The target was a Knr4/Smi1-like domain-containing protein from Lachnospiraceae.

Target sequence: MKEDIESKLSRFNKSTSEVLFHSEKYGDFDKYINEAISGEGFIGEDNYLLLWEKDEIEELNDAYETQEFLSDIILIGSDGGDMAYGINKNGDYIEVPFIGMDDSEVAVVAANFEELIMFVAKKD

Starting nanobody binder, numbered sequentially along the chain: DVQLQASGGGSVQAGGSLRLSCVASQNVFSKGVSGWYRQVPGSQRERVALIYRTTTAYAGSVEGRFTISRDNAKNSIYLQMNNLKPEDSAVYYCRANYRSSYWGQGTQVTVSS

Folding the sequences together gives this model.
Amino acid sequence: MKEDIESKLSRFNKSTSEVLFHSEKYGDFDKYINEAISGEGFIGEDNYLLLWEKDEIEELNDAYETQEFLSDIILIGSDGGDMAYGINKNGDYIEVPFIGMDDSEVAVVAANFEELIMFVAKKD
Amino acid sequence: DVQLQASGGGSVQAGGSLRLSCVASQNVFSKGVSGWYRQVPGSQRERVALIYRTTTAYAGSVEGRFTISRDNAKNSIYLQMNNLKPEDSAVYYCRANYRSSYWGQGTQVTVSS
Repeated sequence: MKEDIESKLSRFNKSTSEVLFHSEKYGDFDKYINEAISGEGFIGEDNYLLLWEKDEIEELNDAYETQEFLSDIILIGSDGGDMAYGINKNGDYIEVPFIGMDDSEVAVVAANFEELIMFVAKKD
Repeated sequence: DVQLQASGGGSVQAGGSLRLSCVASQNVFSKGVSGWYRQVPGSQRERVALIYRTTTAYAGSVEGRFTISRDNAKNSIYLQMNNLKPEDSAVYYCRANYRSSYWGQGTQVTVSS
């Protein structure tokens, strides 16, 4: 299962940036972002996943104004449409709408990358 | 020093269409999160549509009716508004958000029943 998933998802790898992520705003997430997977592609035929490069993450969270709307979450990507993916302080993957973003709209969807891929594969 | 000029507003009957345009004096739409916002007098400005790379997101009230697009060669973003309703009446503002926030001056959309 794990090896099959990774072989099918060769577009998703740890960031190639040599610069470590460090942020005064998002410092609680440095560990998770520095180990995070990035890339983009379809999971199966129909479900798109975009995971941002480590060096884009702070600016995108600023541009989406994540701290205005969400507590203790950093965004890391999207489904290419209305839904953002992020990481909470426990290291779990979450899903939340880009517009209408609020703590009440956050759903924990995966505890690790393999589970995230299974979640994305099952989305309608 | 970056200027955004919004245009394309006007008056239409319910069910009609309008296309908003926003041109920037510099290349600011290709690098960050850009979008359209709207404001009715006495209310807060609200997000209508956002675009970043291939990602587009919409407010639920406009999903399926409005389409945001970008033309990087023209330093422009657009909002195609179809099946307009009276509740879509507002001043529409474009925004470019990359390191700094830049706003257009707004364009009025009025939809009569």

All structures and effects on binding were computational predictions, and none was measured.

## Variant 1: V33Y+L50Q+A57L

In the starting binder, V33 in CDR1 touched target A63 and Y64. In CDR2, L50 lay against target Y64 and I99, and A57 against target F98 and I99. V33Y+L50Q+A57L was predicted to be strongly destabilizing for binding. No reliable pose emerged. Added bulk or polarity may have disrupted this hydrophobic patch, but no single substitution could be blamed.

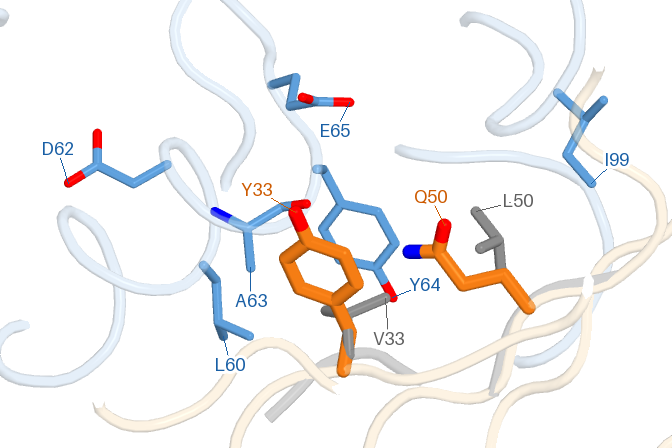
V33Y and L50Q are overlaid on the earlier pose near target A63, Y64 and I99, with old side chains gray, new ones orange and target residues blue. These views use one predicted model apiece and draw its polar contacts as dashes; the text follows the consensus of the predictions, so the two can differ.

## Variant 2: T55S+R99Y

Binder T55 in CDR2 hydrogen-bonded to target S78 and touched G80, while R99 in CDR3 formed a salt bridge with target E59. With T55S+R99Y, the computed verdict was improvement, and this became the running best. S55 still touched target G80, Y99 bonded through its backbone to target E59, and binder T56 gained a backbone-to-backbone hydrogen bond with target G80. Removing threonine's methyl group may have let CDR2 settle against the target loop, although neither substitution was tested alone.

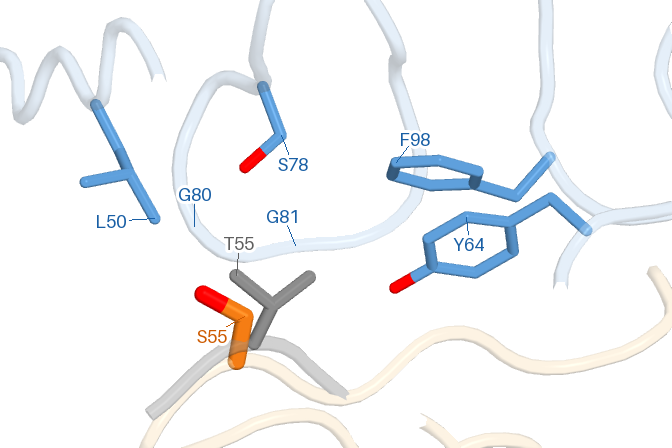
T55S is shown beside target S78, G80 and G81.

## Variant 3: S55I+N97G+Y98T

Binder S55 touched target G80; in CDR3, N97 contacted target A63 and Y98 grazed target E59. Predicted binding after S55I+N97G+Y98T deteriorated sharply. The binder could not be placed with confidence, leaving branching at position 55 and a more flexible CDR3 as possible causes.

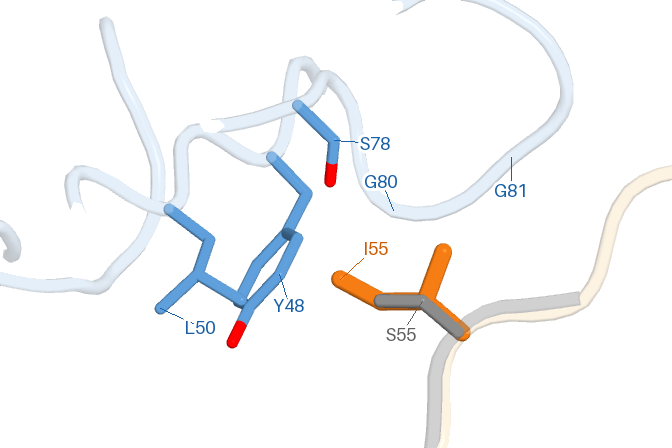
S55I is overlaid on the earlier pose near target S78 and G80.

## Variant 4: L50F+Y52W+S55N

Within CDR2, L50 contacted target Y64 and I99, Y52 hydrogen-bonded to target E56 and touched L60, and S55 met target G80. L50F+Y52W+S55N was modelled as severely destabilizing for binding. The complex had no dependable arrangement, perhaps because three enlarged side chains crowded the same face.

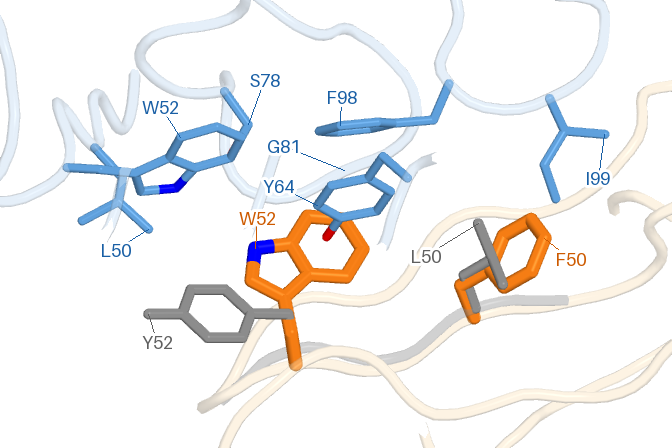
Y52W and L50F are overlaid on the earlier pose near target W52, Y64 and I99.

## Variant 5: Y58I

Binder Y58 in CDR2 hydrogen-bonded through its backbone to target D82. The predicted verdict for Y58I was improvement, and it was carried forward. I58 kept that bond, which needs no tyrosine ring, while binder framework residue R47 lost contact with target F69. These contacts did not explain the gain.

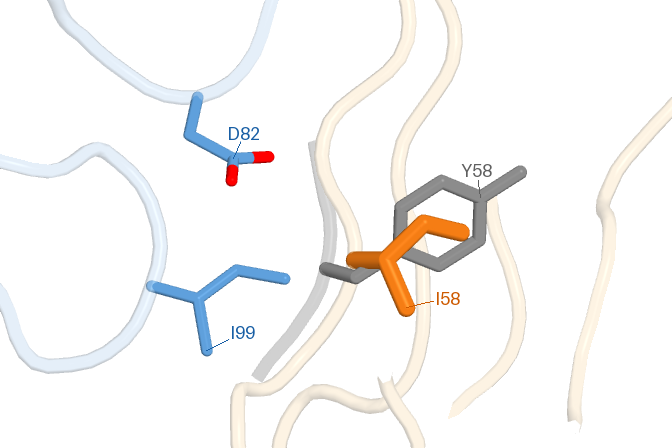
Y58I is shown with target D82 and I99.

## Variant 6: R95N+N97H

In CDR3, R95 formed a salt bridge with target E65, and N97 touched target A63. Modelled binding after R95N+N97H deteriorated. The binder adopted a different pose, in which N95 had no stable contact and H97 hydrogen-bonded to target Y64 and the backbone of target G81. Losing the long arginine may have released CDR3 from its original position.

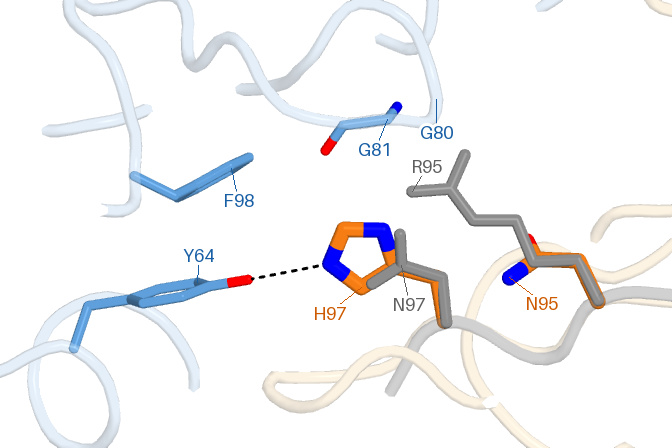
N97H and R95N appear near target Y64 and G81, with the earlier binder overlaid on the variant's pose.

## Variant 7: T54S+N97H+Y99R

Binder T54 in CDR2 brushed target Y48 and G80, N97 touched target A63, and Y99 met target E59 through packing and a backbone hydrogen bond. T54S+N97H+Y99R was predicted to stabilize binding and became the running best. S54 had no lasting contact, H97 reached target D62 as well as A63, and R99 kept the backbone bond. Binder R95 exchanged its salt bridge for a hydrogen bond to the backbone of target A63. Histidine's broader contact with the helix may have helped, but its contribution was not isolated.

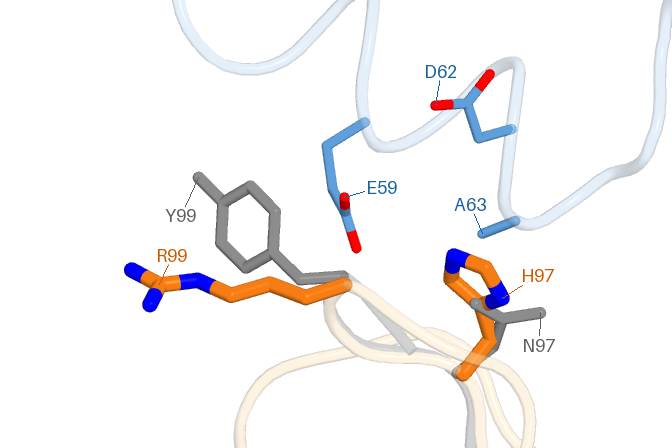
N97H and Y99R are shown with target E59, D62 and A63.

## Variant 8: L50I+S55N+R95K

Binder L50 touched target Y64, S55 touched target G80, and R95 bonded to the backbone of target A63. With L50I+S55N+R95K, the computed verdict was impairment. I50 added contact with target I99, N55 stayed against target G80, and K95 paired with target E65. However, binder T56 lost its bond to target G80, and binder A59 left target I99. The new salt bridge apparently did not offset the other changes.

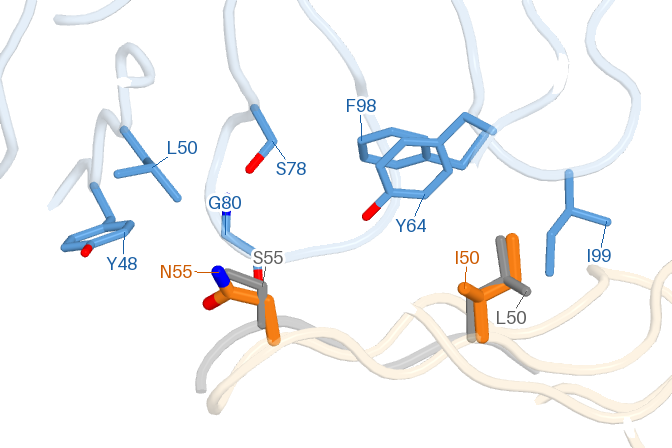
S55N and L50I are shown with target Y64, G80 and I99.

## Variant 9: V33P+A57P

Binder V33 rested on target A63 and Y64, and A57 on target F98 and I99. Predicted binding after V33P+A57P deteriorated. Both prolines kept those contacts, with P33 also reaching target L60 and P57 target D82. Binder T56 and A59 nevertheless lost their hold on target G80 and I99, respectively. Proline restricts the backbone and lacks an amide hydrogen, which may have outweighed the extra packing.

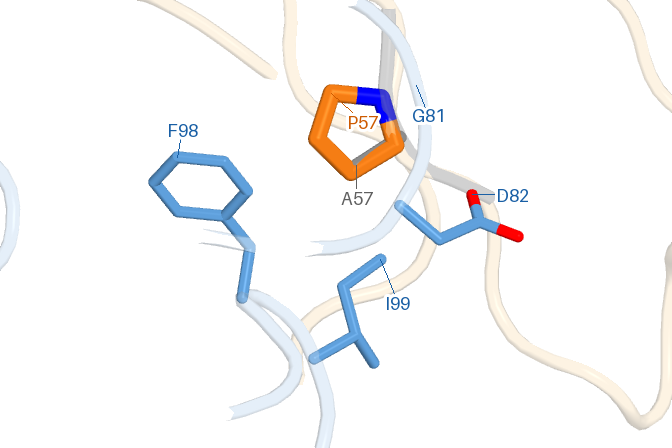
A57P is shown with target D82, F98 and I99.

## Variant 10: T56V

Binder T56 in CDR2 shared a backbone-to-backbone hydrogen bond with target G80. T56V was predicted to be neutral for binding and was not retained. The bond persisted, and binder R95 regained its salt bridge with target E65. Valine resembles threonine in shape, so the hydroxyl appeared dispensable.

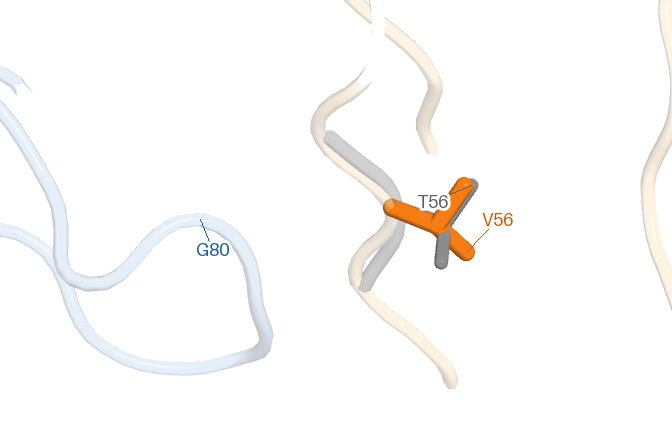
T56V is shown beside target G80.

## Variant 11: Y52L+R53F+S55R

In CDR2, Y52 engaged target E56 and L60, R53 formed a salt bridge with target E40, and S55 touched target G80. The modelled verdict for Y52L+R53F+S55R was severe impairment. No credible pose was found. Removing two partners for acidic target residues while adding bulk at position 55 was a plausible cause.

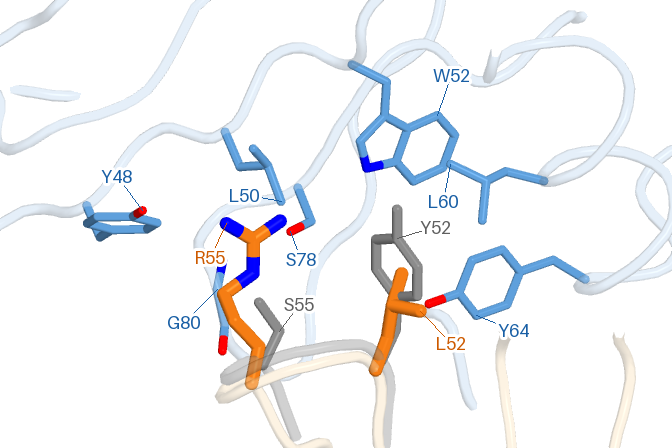
S55R and Y52L are overlaid on the earlier pose near target L60, S78 and G80.

## Variant 12: V33G

Binder V33 sat against A63 and Y64 on a target helix. Computed binding after V33G deteriorated greatly, and the binder's placement became uncertain. Glycine removes the nonpolar side chain and loosens the backbone, suggesting that valine supplied important packing, support for CDR1, or both.

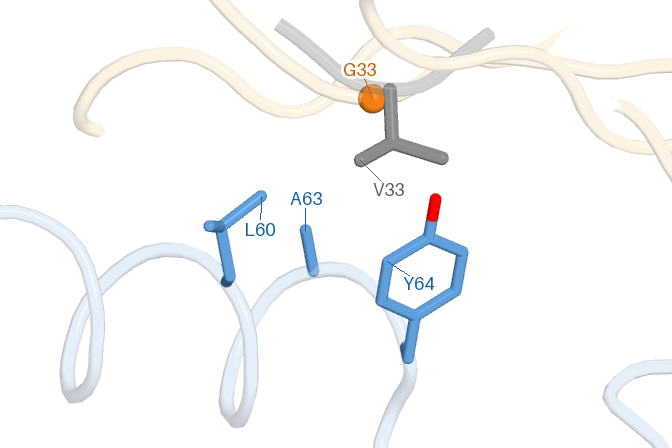
V33G is shown with target L60, A63 and Y64.

## Variant 13: R95Y

Binder R95 hydrogen-bonded to the backbone of target A63. R95Y was predicted to be strongly destabilizing for binding. The pose changed, with Y95 lying against target G81. A rigid, neutral ring probably could not reproduce arginine's flexible reach and hydrogen bonding beside this acidic stretch.

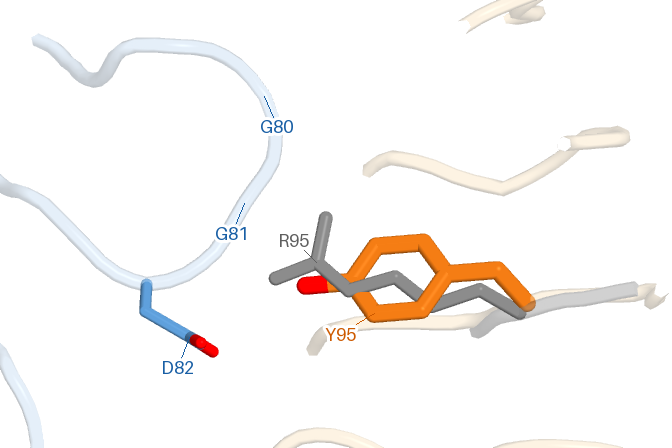
R95Y appears near target G80, G81 and D82, with the earlier binder overlaid on the variant's pose.

## Variant 14: A57I

Binder A57 nestled against target F98 and I99. With A57I, the predicted verdict was major impairment. I57 kept both contacts and reached target D82, but the pose shifted. Binder S55 and T56 lost their interactions with target G80, and I58 lost its bond to target D82. Although hydrophobic like its partners, isoleucine probably pushed CDR2 away from the target loop.

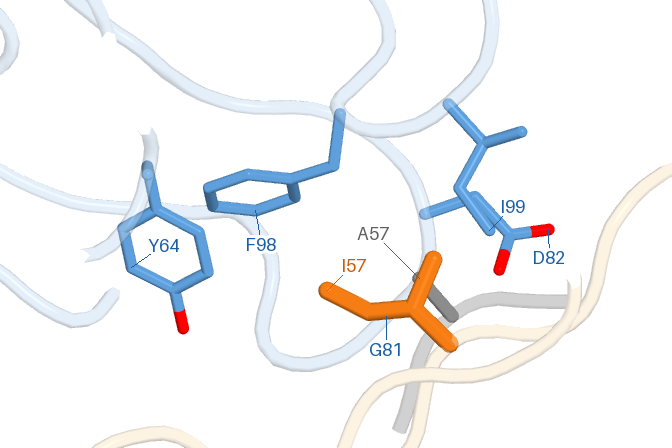
A57I is shown with target D82, F98 and I99.

## Variant 15: A57K

Binder A57 presented only a methyl group to target F98 and I99. Modelled binding after A57K deteriorated sharply, with no reliable pose. Despite the nearby acidic target D82, a long, charged side chain seemed poorly suited to this tight, nonpolar site.

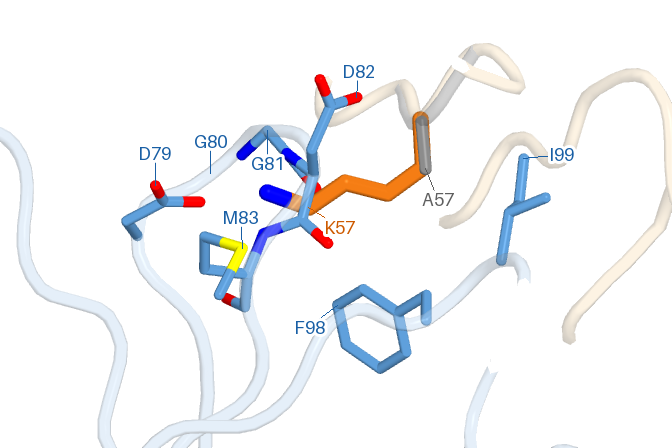
A57K is overlaid on the earlier pose near target D82, F98 and I99.

## Variant 16: S55L+I58N

Binder S55 touched target G80, and the I58 backbone bonded to target D82. S55L+I58N was computed to be neutral for binding and was not kept. Both interactions survived, but binder T56 lost its bond to target G80 and A57 left target I99. Binder Y37, R47 and L50 gained contacts with target E65, F69 and I99, respectively, which may have compensated.

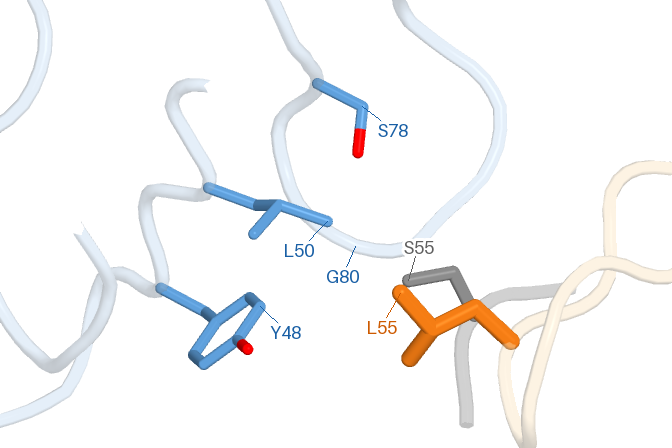
S55L is shown with target Y48, L50, S78 and G80.

## Variant 17: T56I+I58P+H97F

The backbones of binder T56 and I58 bonded to target G80 and D82, respectively, while H97 touched target D62 and A63. The predicted verdict for T56I+I58P+H97F was severe impairment. No trustworthy pose emerged. Proline cannot donate a backbone hydrogen bond and may have broken the link to target D82, though the other substitutions could also have contributed.

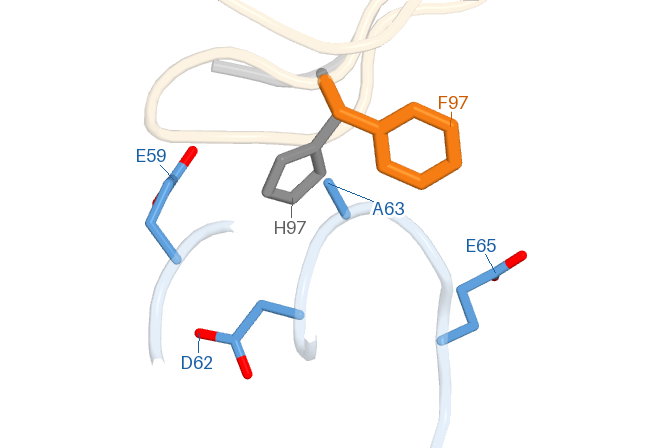
H97F is overlaid on the earlier pose near target D62 and A63.

## Variant 18: Y52H

Binder Y52 hydrogen-bonded to target E56 and leaned on target L60. Predicted binding after Y52H deteriorated. H52 retained the packing contact but lost the bond. The shorter, more polar ring probably fitted less well, although the effects of bonding and size could not be separated.

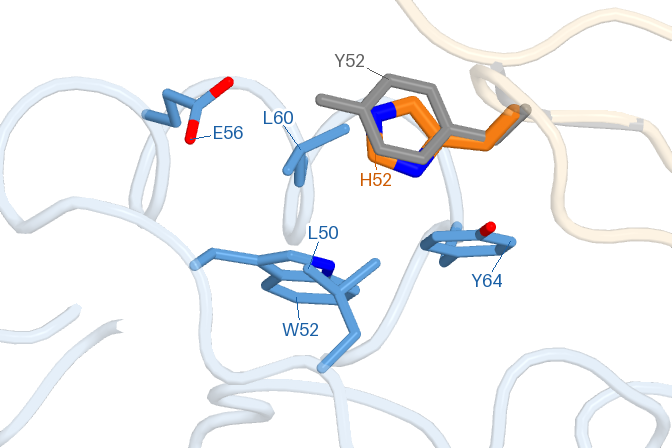
Y52H is shown with target E56, L60 and Y64.

## Variant 19: S55L

Binder S55 lay against target G80. S55L alone was predicted to be neutral for binding, leaving the running best unchanged. L55 kept the contact, while binder Y52, T56 and A59 lost interactions with target E56, G80 and I99, respectively. New contacts from binder Y37 and R95 to target E65, and from R47 to target F69, may have balanced those losses. Neither lost hydrogen bond therefore appeared indispensable.

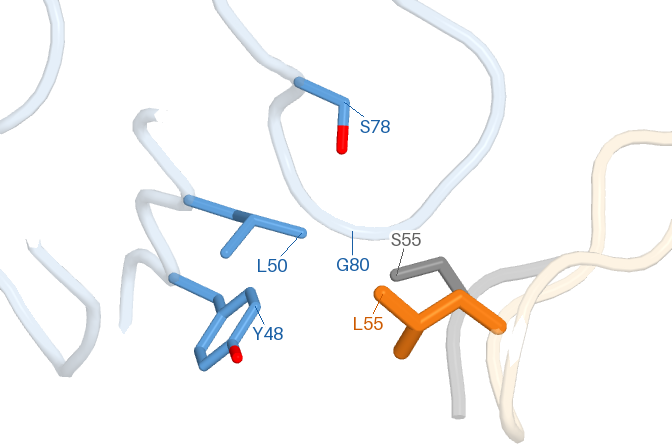
S55L is shown beside target Y48, L50, S78 and G80.

## Overall best design

Variant 7 was the overall best: DVQLQASGGGSVQAGGSLRLSCVASQNVFSKGVSGWYRQVPGSQRERVALIYRSSTAIAGSVEGRFTISRDNAKNSIYLQMNNLKPEDSAVYYCRAHYRSSYWGQGTQVTVSS

It carried T54S+T55S+Y58I+N97H, with position 99 restored to arginine. Its interface was modelled with confidence, and its predicted binding was far better than that of the starting binder.

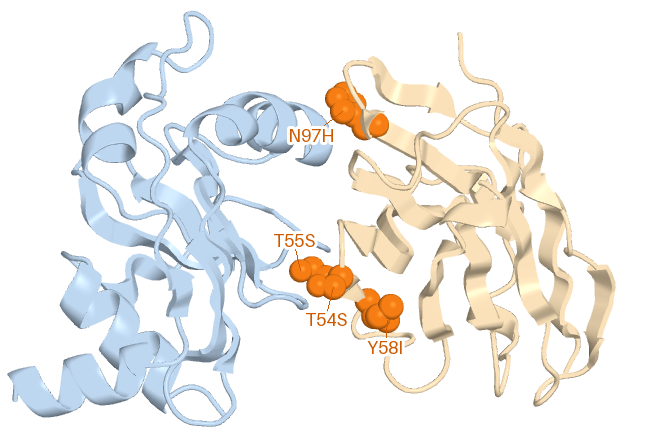
The final complex shows the target in pale blue and the binder in pale orange, with side chains that differ from the start as orange spheres.

## What the target wants from a binder

The predictions favored compact nonpolar side chains against target A63, Y64, F98 and I99, supplied by binder V33, L50 and A57. Around these, they favored tyrosine at binder position 52, facing target E56 and L60, and arginine at 95, near target A63 and E65. Binder R47 and R53 paired with target E65 and E40, and H97 covered target D62 and A63, but none of these three was tested alone.

Along the target loop from G80 to D82, the favored designs relied largely on backbone hydrogen bonds from binder positions 56 and 58. Position 55 accepted serine or leucine, 56 accepted threonine or valine, and 58 did better with isoleucine than tyrosine.

The predictions argued against glycine at binder position 33, histidine at 52, tyrosine at 95 and bulky or charged residues at 57. Prolines appeared only in unfavorable combinations. Overall, they favored preserving the close fit of CDR2 over adding contacts or salt bridges at its expense.